Antibody Fv designs against the chaperone NapD

The target was the bacterial chaperone NapD: MNISGVVVHTLPENAAALQEQIAALAGVEVHATQDDGRMVITIEDTPEIGPAETLMQVQNLPGVLSAAMIYNYCDE

The starting Fv, with its heavy and light chains each numbered sequentially: VH: QVQLVESGPALVKPTQTLTLTCSFSGFSVSIDEINVSWIRQPPGKALEWLALILIQNYKSYSSSLKTRLTISKDTSKSQVVLTMTNMDPVDTATYYCARLAQLEDGTPLTADLWGRGTLVTVSS VL: QPVLTQPPSASGTPGQRVTISCSGSSSNPRILGISWYQQVPGTAPKLLIYGNTKRASGVPDRFSGSKSATSASLAISGLQSEDEADYYCAALVVGDGIAYVFGGGTKLTVL

Predicted complex (target, then binder):
């Protein structure tokens, strides 16, 4: 299992809609949101694409100001 | 040589607000790029996690204490600040700050570097 | 918040092997890799093990970590009198937010 932790920053007014779009991406879970438009997500491998490609998809969503990886975890 | 040092008052009266600082020195990067956590330990008792602040300014607080805690970074002073309101004698503890770091690719954030701790006594 | 459970105490005699367990109380939050800390009275905790099994720099190989599906263990082989300390497990936990959760600690007595 390979899990990457990512902090995503959006404008607060966009956060609820973007949270739904981000959660719909394969291998992505949204775990926490803050009133200032920050959220923590986890990205797991899928059979089709790796976490780096998924992170790029998040970064490219309209309304995402930034997305930065804070850790990765690989369970044997 | 990287170092974290906690500072704040040794004595606080009940109901007062506690402000603690964690000062960073010897780091090659800005504290904006460092994940930090506060942990406390009442005398003779277990470690208790209080709060964390991650890169990109993501903040999280212990659920039992979240209404009393505020964590922030002061980049210009290379400090992380913890504020805890409405202090009570049960809050008497040694307060630690620690860096949360990924020590090896594929491992999670770990509290690998700790300050020496600062004892805060809450007494009337 | 998820709770990590440790036995409150453990004991052994010099030369023995002692294990200390750490288990989570919740099945829903993701507990990401167990770390282990040694705390000698009056000092800050010292990292022993991270990522379930990896020894921190300078930690003797008589300290080892292991993980099963539901729990983690710290093993101390060749027990020495200076190993008498408090031991804590901890983990980054991802659930309703991110937290760095500690177990309740285990007081190890060397008899």
């Amino acid at each position: 299992m390979n899990i990457s932790g990512v902090v995503v920053h959006t404008l607060p007014e966009n956060a609820a809609a973007l949270q739904e779009q981000i959660a719909a991406l394969a291998g992505v879970e949204v775990h926490a949101t803050q009133d200032d438009g920050r959220m923590v997500i986890t990205i797991e491998d899928t059979p089709e694409i790796g976490p780096a490609e998924t992170l790029m998809q998040v970064q490219n969503l309209p309304g995402v100001l930034s997305a930065a990886m804070i850790y990765n975890y690989c369970d044997e | 040589q990287v170092q974290l040092v906690e500072s704040g008052p040794a004595l606080v009266k009940p109901t007062q607000t506690l402000t603690l600082t964690c000062s960073f020195s010897g780091f090659s990067v800005s504290i904006d790029e460092i994940n930090v956590s506060w942990i406390r330990q009442p005398p003779g008792k277990a470690l208790e996690w209080l709060a964390l602040i991650l890169i990109q300014n993501y903040k999280s607080y212990s659920s039992s204490l979240k209404t009393r805690l505020t964590i922030s970074k002061d980049t210009s002073k290379s400090q992380v600040v913890l504020t805890m309101t409405n202090m009570d004698p049960v809050d008497t503890a040694t307060y630690y700050c620690a860096r949360l770091a990924q020590l090896e690719d594929g491992t999670p954030l770990t509290a690998d570097l700790w300050g020496r701790g600062t004892l805060v006594t809450v007494s009337s | 918040q998820p709770v990590l459970t440790q036995p409150p105490s453990a004991s052994g005699t010099p030369g023995q092997r002692v294990t200390i367990s750490c288990s989570g109380s919740s099945s829903n939050p993701r507990i990401l890799g167990i770390s282990w800390y040694q705390q000698v009275p009056g000092t800050a905790p010292k990292l022993l093990i991270y990522g379930n099994t990896k020894r921190a720099s300078g930690v003797p190989d008589r300290f080892s970590g292991s993980k099963s599906a539901t729990s983690a263990s710290l093993a101390i082989s060749g027990l020495q009198s200076e190993d008498e300390a408090d031991y804590y497990c901890a983990a980054l936990v991802v659930g309703d937010g991110i937290a760095y959760v500690f177990g309740g600690g285990t007081k190890l007595t060397v008899l």

All structures here were computed rather than measured, and each change in binding reflects how a structure prediction model rated that variant's interface.

The first trial changed A to P at position 56 of the light chain, and computed binding stayed about the same. Neither residue at this CDR-L2 position made steady contact with the target, and the starting design was kept.

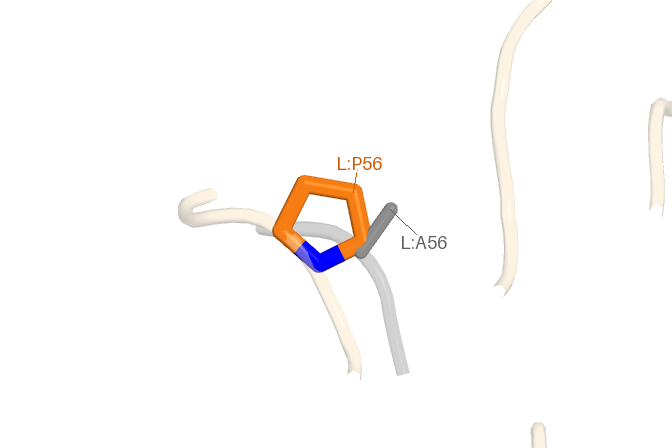
Light A to P at position 56, with no target residue close enough to draw; in the close-ups the old side chain is gray, the new one orange and target residues blue. These views use one predicted model apiece and draw its polar contacts as dashes; some don't hold up in repeat predictions, and the text doesn't count them.

The second trial combined heavy I to M at position 55 with light V to L at position 94. Computed binding hardly moved. Heavy M55 in CDR-H2 still rested on target I70, and light L94 in CDR-L3 on target H31, so both sites seemed to accept another hydrophobic shape. Neither substitution was kept.

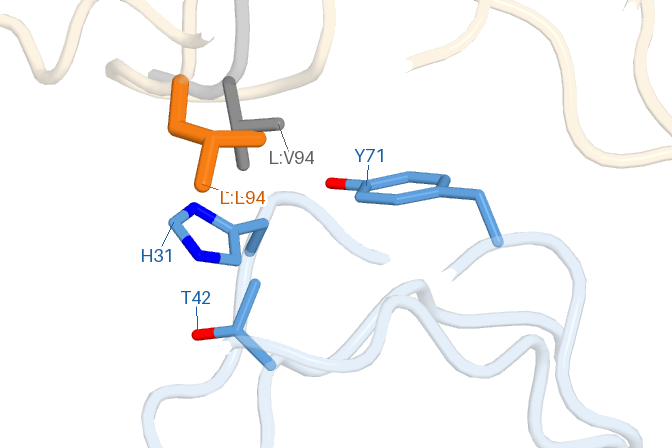
Light V to L at position 94, with target H31, T42 and Y71.

Heavy S to N at position 60, together with heavy Q to H at position 102, left computed binding about level. Position 60 lost a faint contact with target Q34. In CDR-H3, histidine retained a hydrogen bond to target N72 and traded glutamine's bond to that residue's backbone for packing against target Y71 and N72, apparently an even exchange. The starting design stayed.

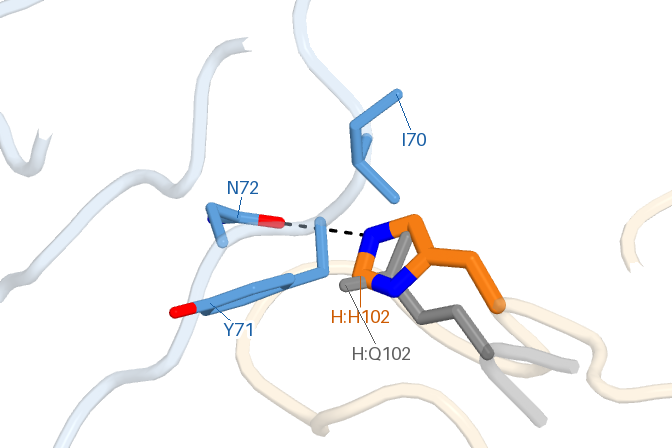
Heavy Q to H at position 102, with target I70, Y71 and N72.

Changing P to I at position 29 of the light chain made no real difference to computed binding. This CDR-L1 position had no steady target contact with either side chain, and proline was retained.

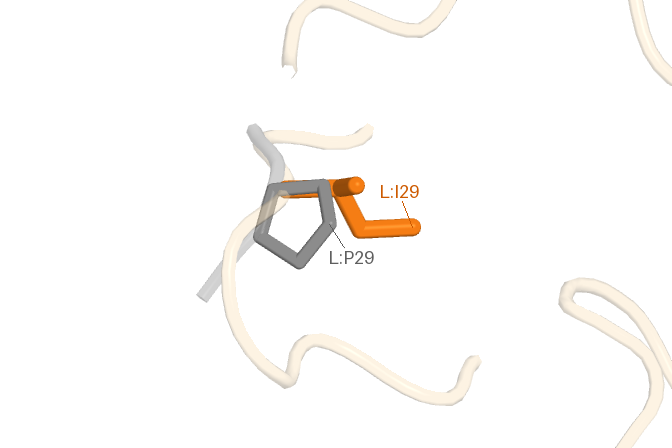
Light P to I at position 29, with no target residue close enough to draw.

With heavy I to P at position 55 and heavy T to S at position 107, computed binding held steady. Proline still packed on target I70, now joined by heavy L54. Serine lost threonine's backbone hydrogen bond to target N72, and heavy Q102 and D105 also lost bonds to that residue. The added packing may have offset those losses, but the pair was not adopted.

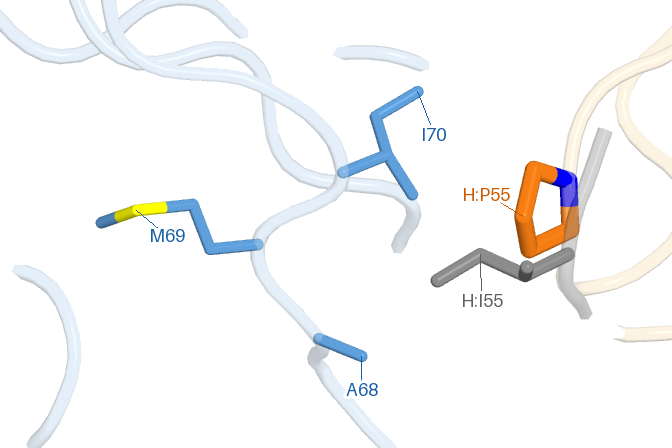
Heavy I to P at position 55, with target A68, M69 and I70.

The sixth trial made light L to V at position 32 and light N to G at position 52, with little effect on computed binding. The shorter valine in CDR-L1 still reached target Y71 and Y73. Glycine gave up the hydrogen bond to target Y73, but light K67 in the framework formed one instead, perhaps compensating. The starting design remained the best design so far.

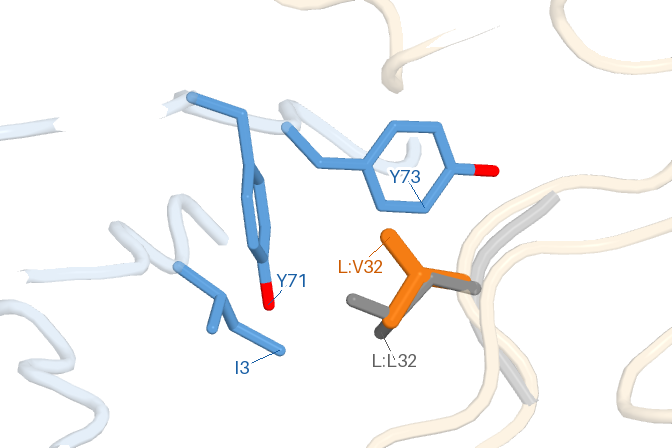
Light L to V at position 32, with target I3, Y71 and Y73.

Next came heavy Q to F at position 56 and heavy L to K at position 109. Computed binding went down, and the pair was dropped. Heavy Q56 had packed on target V7 and A68 and hydrogen-bonded to target S66 and, through backbone, R38, while heavy L109 had lain against target Y71. The variant could not be placed reliably, so its contacts are unknown. Either a bulky ring with no polar tip or a charge in place of leucine could have been responsible.

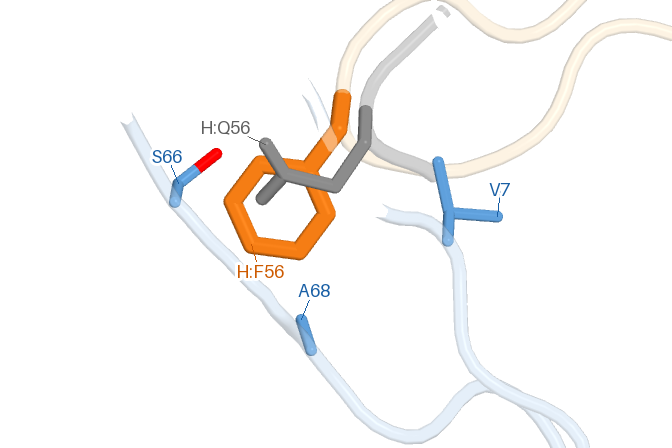
Heavy Q to F at position 56, with target V7, S66 and A68.

When heavy Y to R at position 58 was paired with light G to R at position 95, computed binding went down, and neither was kept. The tyrosine, in CDR-H2, had covered target V7, Q34 and V40, and the glycine had grazed target H31. No dependable structure emerged. A positive charge would plausibly sit badly on those valines, near target R38, though either arginine could have done the damage.

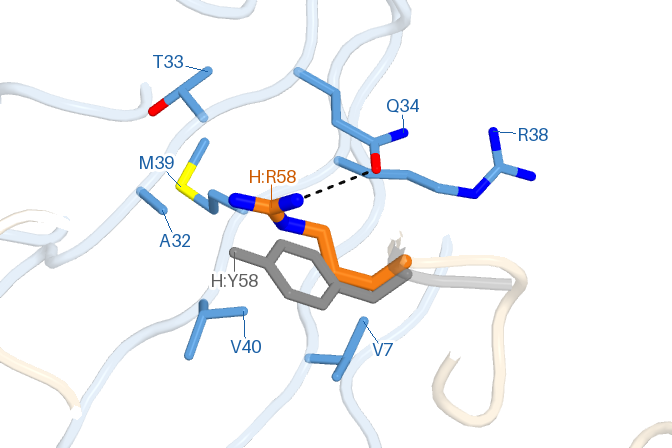
Heavy Y to R at position 58, with target V7, A32, T33, Q34, R38, M39 and V40.

The ninth trial took heavy L to I at position 54 with heavy Y to R at position 58. Computed binding went down sharply, and the variant was discarded. Heavy L54 had only brushed target I70, and the new binding mode was again uncertain. Heavy R58 was common to both losses, making it the likelier cause, although it was never tested alone.

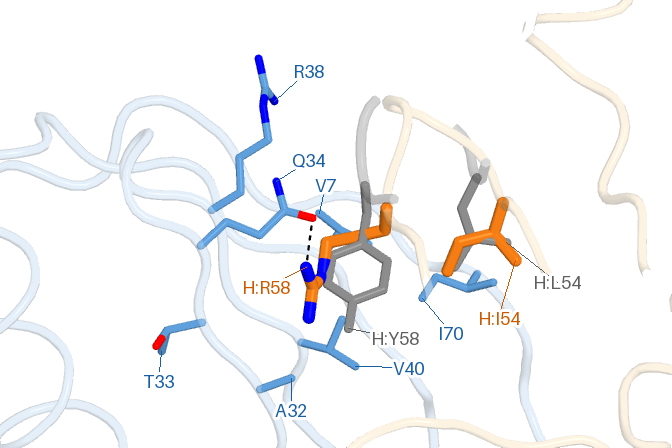
Heavy Y to R at position 58 and L to I at position 54, with target V7, A32, T33, Q34, R38, V40 and I70.

Heavy Y to S at position 58 with light G to N at position 95 left computed binding roughly unchanged, and was not carried forward. Serine barely reached the tyrosine's patch, but heavy L54 and I55 now packed on target V7, perhaps filling in. Asparagine, like glycine, just grazed target H31. Losing the ring was therefore tolerable here, which suggests that arginine's trouble lay in its charge or length.

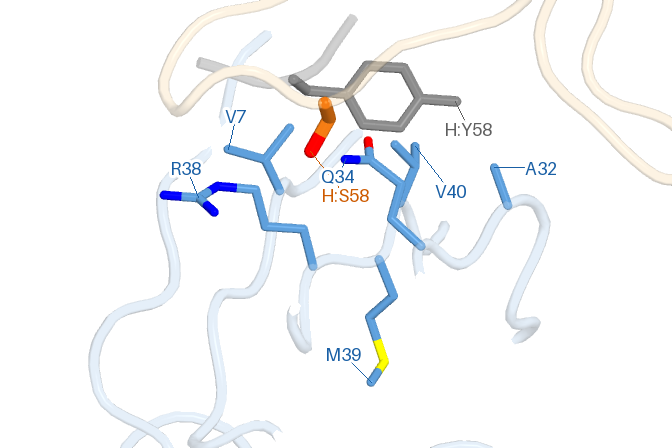
Heavy Y to S at position 58, with target V7, A32, Q34, R38, M39 and V40.

Two CDR-L3 substitutions followed, light L to I at position 92 and light G to D at position 97. Computed binding was much as before. Isoleucine loosened the contact with target Y71 and light I98 left target V40, while aspartate settled against target A32 and heavy Y58 gained target R38 and M39. These shifts seemed to cancel, and the starting design stood.

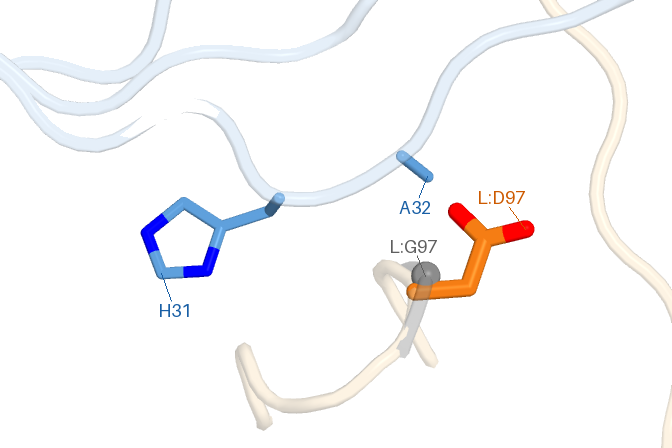
Light G to D at position 97, with target H31 and A32.

The twelfth trial joined heavy Y to F at position 58 to light G to F at position 97, and computed binding went up by a large margin. Heavy F58 held on to target V7, Q34 and V40 and added A32 and M39. Without the hydroxyl, the ring probably suited this largely nonpolar patch better. Light F97 scarcely touched target A32, but light G95 gained a backbone hydrogen bond to that residue and light I98 packed on it, while light R30 lost its salt bridge to target E29. The contacts point toward heavy F58 without isolating it. This became the best design so far.

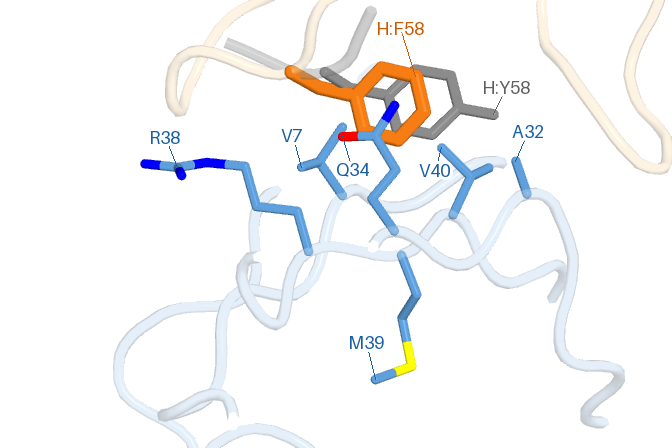
Heavy Y to F at position 58, with target V7, A32, Q34, R38, M39 and V40.

On that background, heavy P to G at position 108 and light F to G at position 97 were tried together. Computed binding went up. Proline had packed on target Y73, whereas glycine, which has the amide hydrogen that proline lacks, made a backbone hydrogen bond to target N72 as heavy T107 lost its own. The restored light G97 bonded to the backbone of target H31, and light R30 regained target E29. Both loops may have fitted the target's strands better with glycine. The pair was carried forward, and light F97 had evidently not been needed to keep the earlier gain.

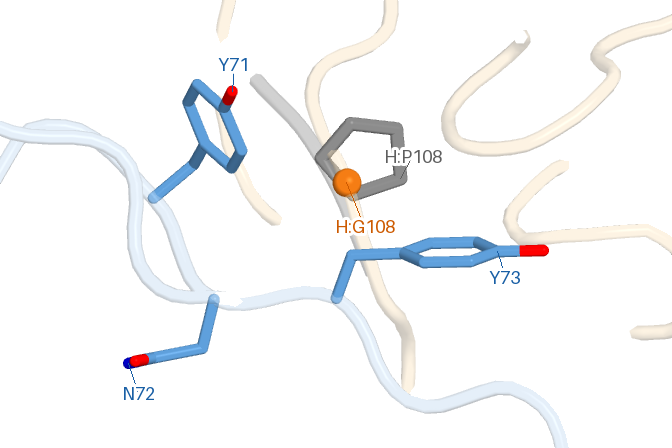
Heavy P to G at position 108, with target Y71, N72 and Y73.

With heavy N to E at position 57 and light L to P at position 32, computed binding went down steeply, and both were rejected. Glutamate, like asparagine, only skimmed target Q34 and R38, and proline still lay against target Y71 and Y73. However, light N52 lost its hydrogen bond to target Y73, and light K67 its salt bridge to target D75. Proline may have distorted CDR-L1 and shifted its neighbours, but the two effects could not be separated.

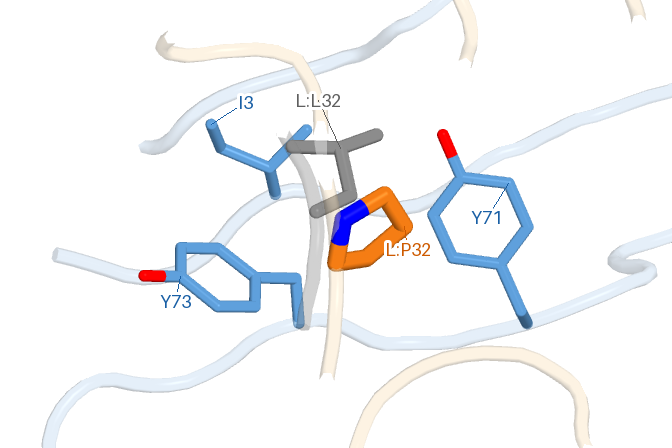
Light L to P at position 32, with target I3, Y71 and Y73.

The next trial made heavy G to P at position 108 and light G to S at position 95. Computed binding went a long way down, so both glycines stayed. Proline returned to target Y73 and surrendered the backbone bond to target N72, which heavy T107 took back. Serine lost the backbone hydrogen bond that light G95 now made to target H31, and light V94 came off that histidine too. Either substitution, or both, could explain the drop.

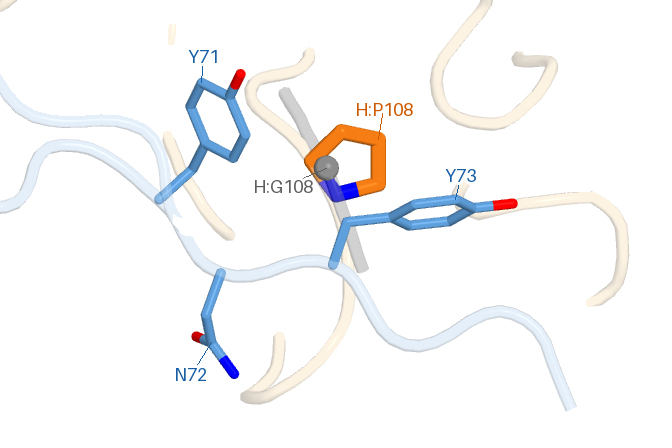
Heavy G to P at position 108, with target Y71, N72 and Y73.

Light G to E at position 95 was then tested alone, and computed binding went down. The bond to target H31 disappeared, as did the packing of light I98 on target V40 and light R30 on target I3. Asparagine had been tolerated when this position merely grazed the target, so glycine seemed to matter once the loop was bonded to target H31. It was retained.

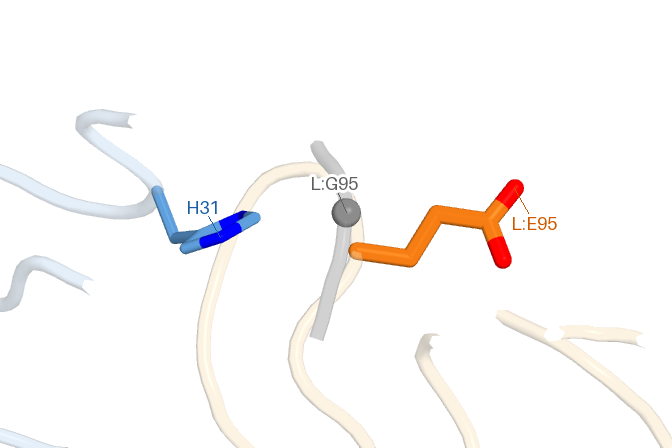
Light G to E at position 95, with target H31.

After heavy D to S at position 105, computed binding went up, and the variant became the best design so far. The CDR-H3 aspartate had by then no steady target contact, and serine only brushed target N72, while heavy N57 gained packing on target R38. These small changes do not really explain the gain, though shedding a negative charge near an acidic target may have helped.

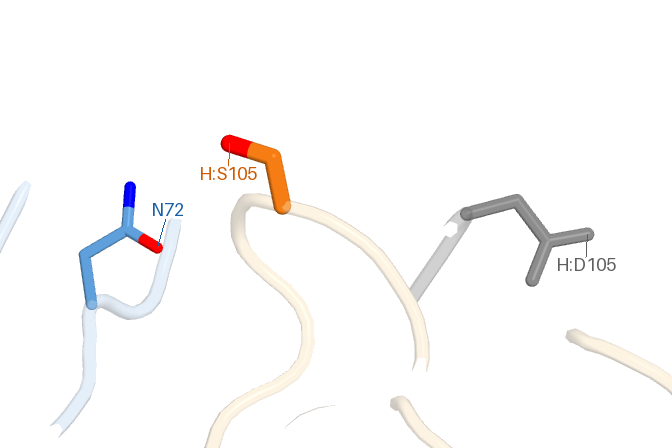
Heavy D to S at position 105, with target N72 and the old binder laid onto the new pose.

Heavy L to K at position 109 with light L to I at position 32 sent computed binding far down, and neither was adopted. Lysine still packed on target Y71 and added a hydrogen bond to the backbone of target I70, while isoleucine kept target Y71 and Y73. The losses were in CDR-H2, where heavy N57 let go of target Q34 and R38 and heavy F58 of target T33. Since valine had been tolerated at light 32 and heavy K109 had featured in an earlier loss, a partly buried charge is the stronger suspect, though unproven.

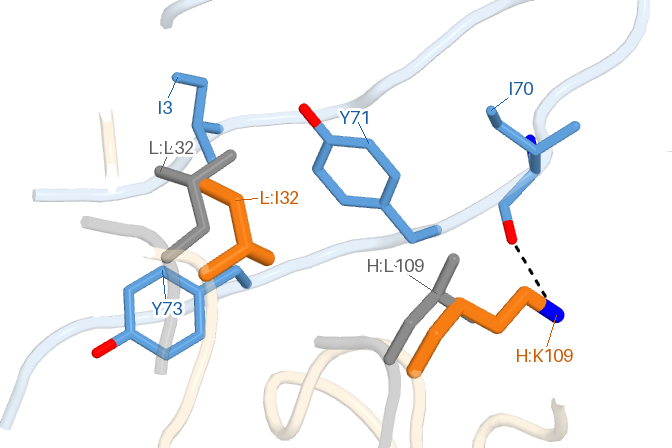
Light L to I at position 32 and heavy L to K at position 109, with target I3, I70, Y71 and Y73.

The best design overall carried three heavy substitutions, Y to F at position 58, D to S at position 105 and P to G at position 108, with the original light chain. Its computed binding was far above the start, and its interface was predicted with confidence: VH: QVQLVESGPALVKPTQTLTLTCSFSGFSVSIDEINVSWIRQPPGKALEWLALILIQNFKSYSSSLKTRLTISKDTSKSQVVLTMTNMDPVDTATYYCARLAQLESGTGLTADLWGRGTLVTVSS VL: QPVLTQPPSASGTPGQRVTISCSGSSSNPRILGISWYQQVPGTAPKLLIYGNTKRASGVPDRFSGSKSATSASLAISGLQSEDEADYYCAALVVGDGIAYVFGGGTKLTVL

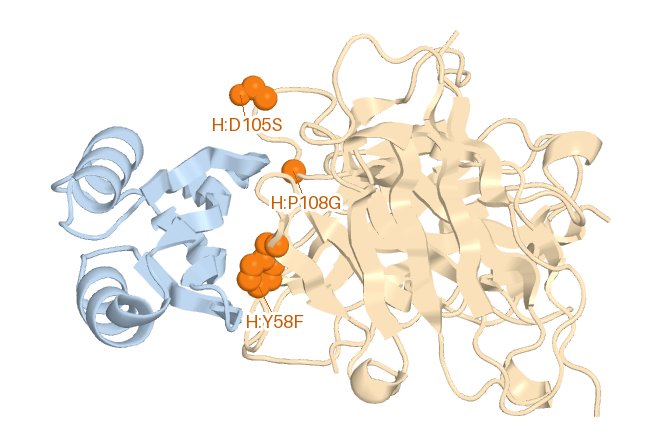
The whole final complex, with the target pale blue, the binder pale orange and side chains that differ from the start as orange spheres.

The predictions favor a binder that covers NapD's nonpolar strand surface and hydrogen-bonds to the nearby backbone. They favor phenylalanine at heavy 58, over target V7, A32, M39 and V40, and hydrophobic side chains at heavy 55 against target I70 and at heavy 109 and light 32 against target Y71. Glycines at heavy 108 and light 95 and 97 suit the backbone bonds to target N72 and H31, and serine is preferred to aspartate at heavy 105. Around these, the best model kept heavy Q56 on target V7 and A68, heavy Q102 on target N72, and salt bridges from light R30 to target E29 and E44 and from light K67 to target D75.

The predictions argue against glutamate at light 95 and, less firmly, against arginine at heavy 58 and lysine at heavy 109. Phenylalanine at heavy 56, glutamate at heavy 57 and proline at light 32 also call for caution, although each appeared only alongside another substitution.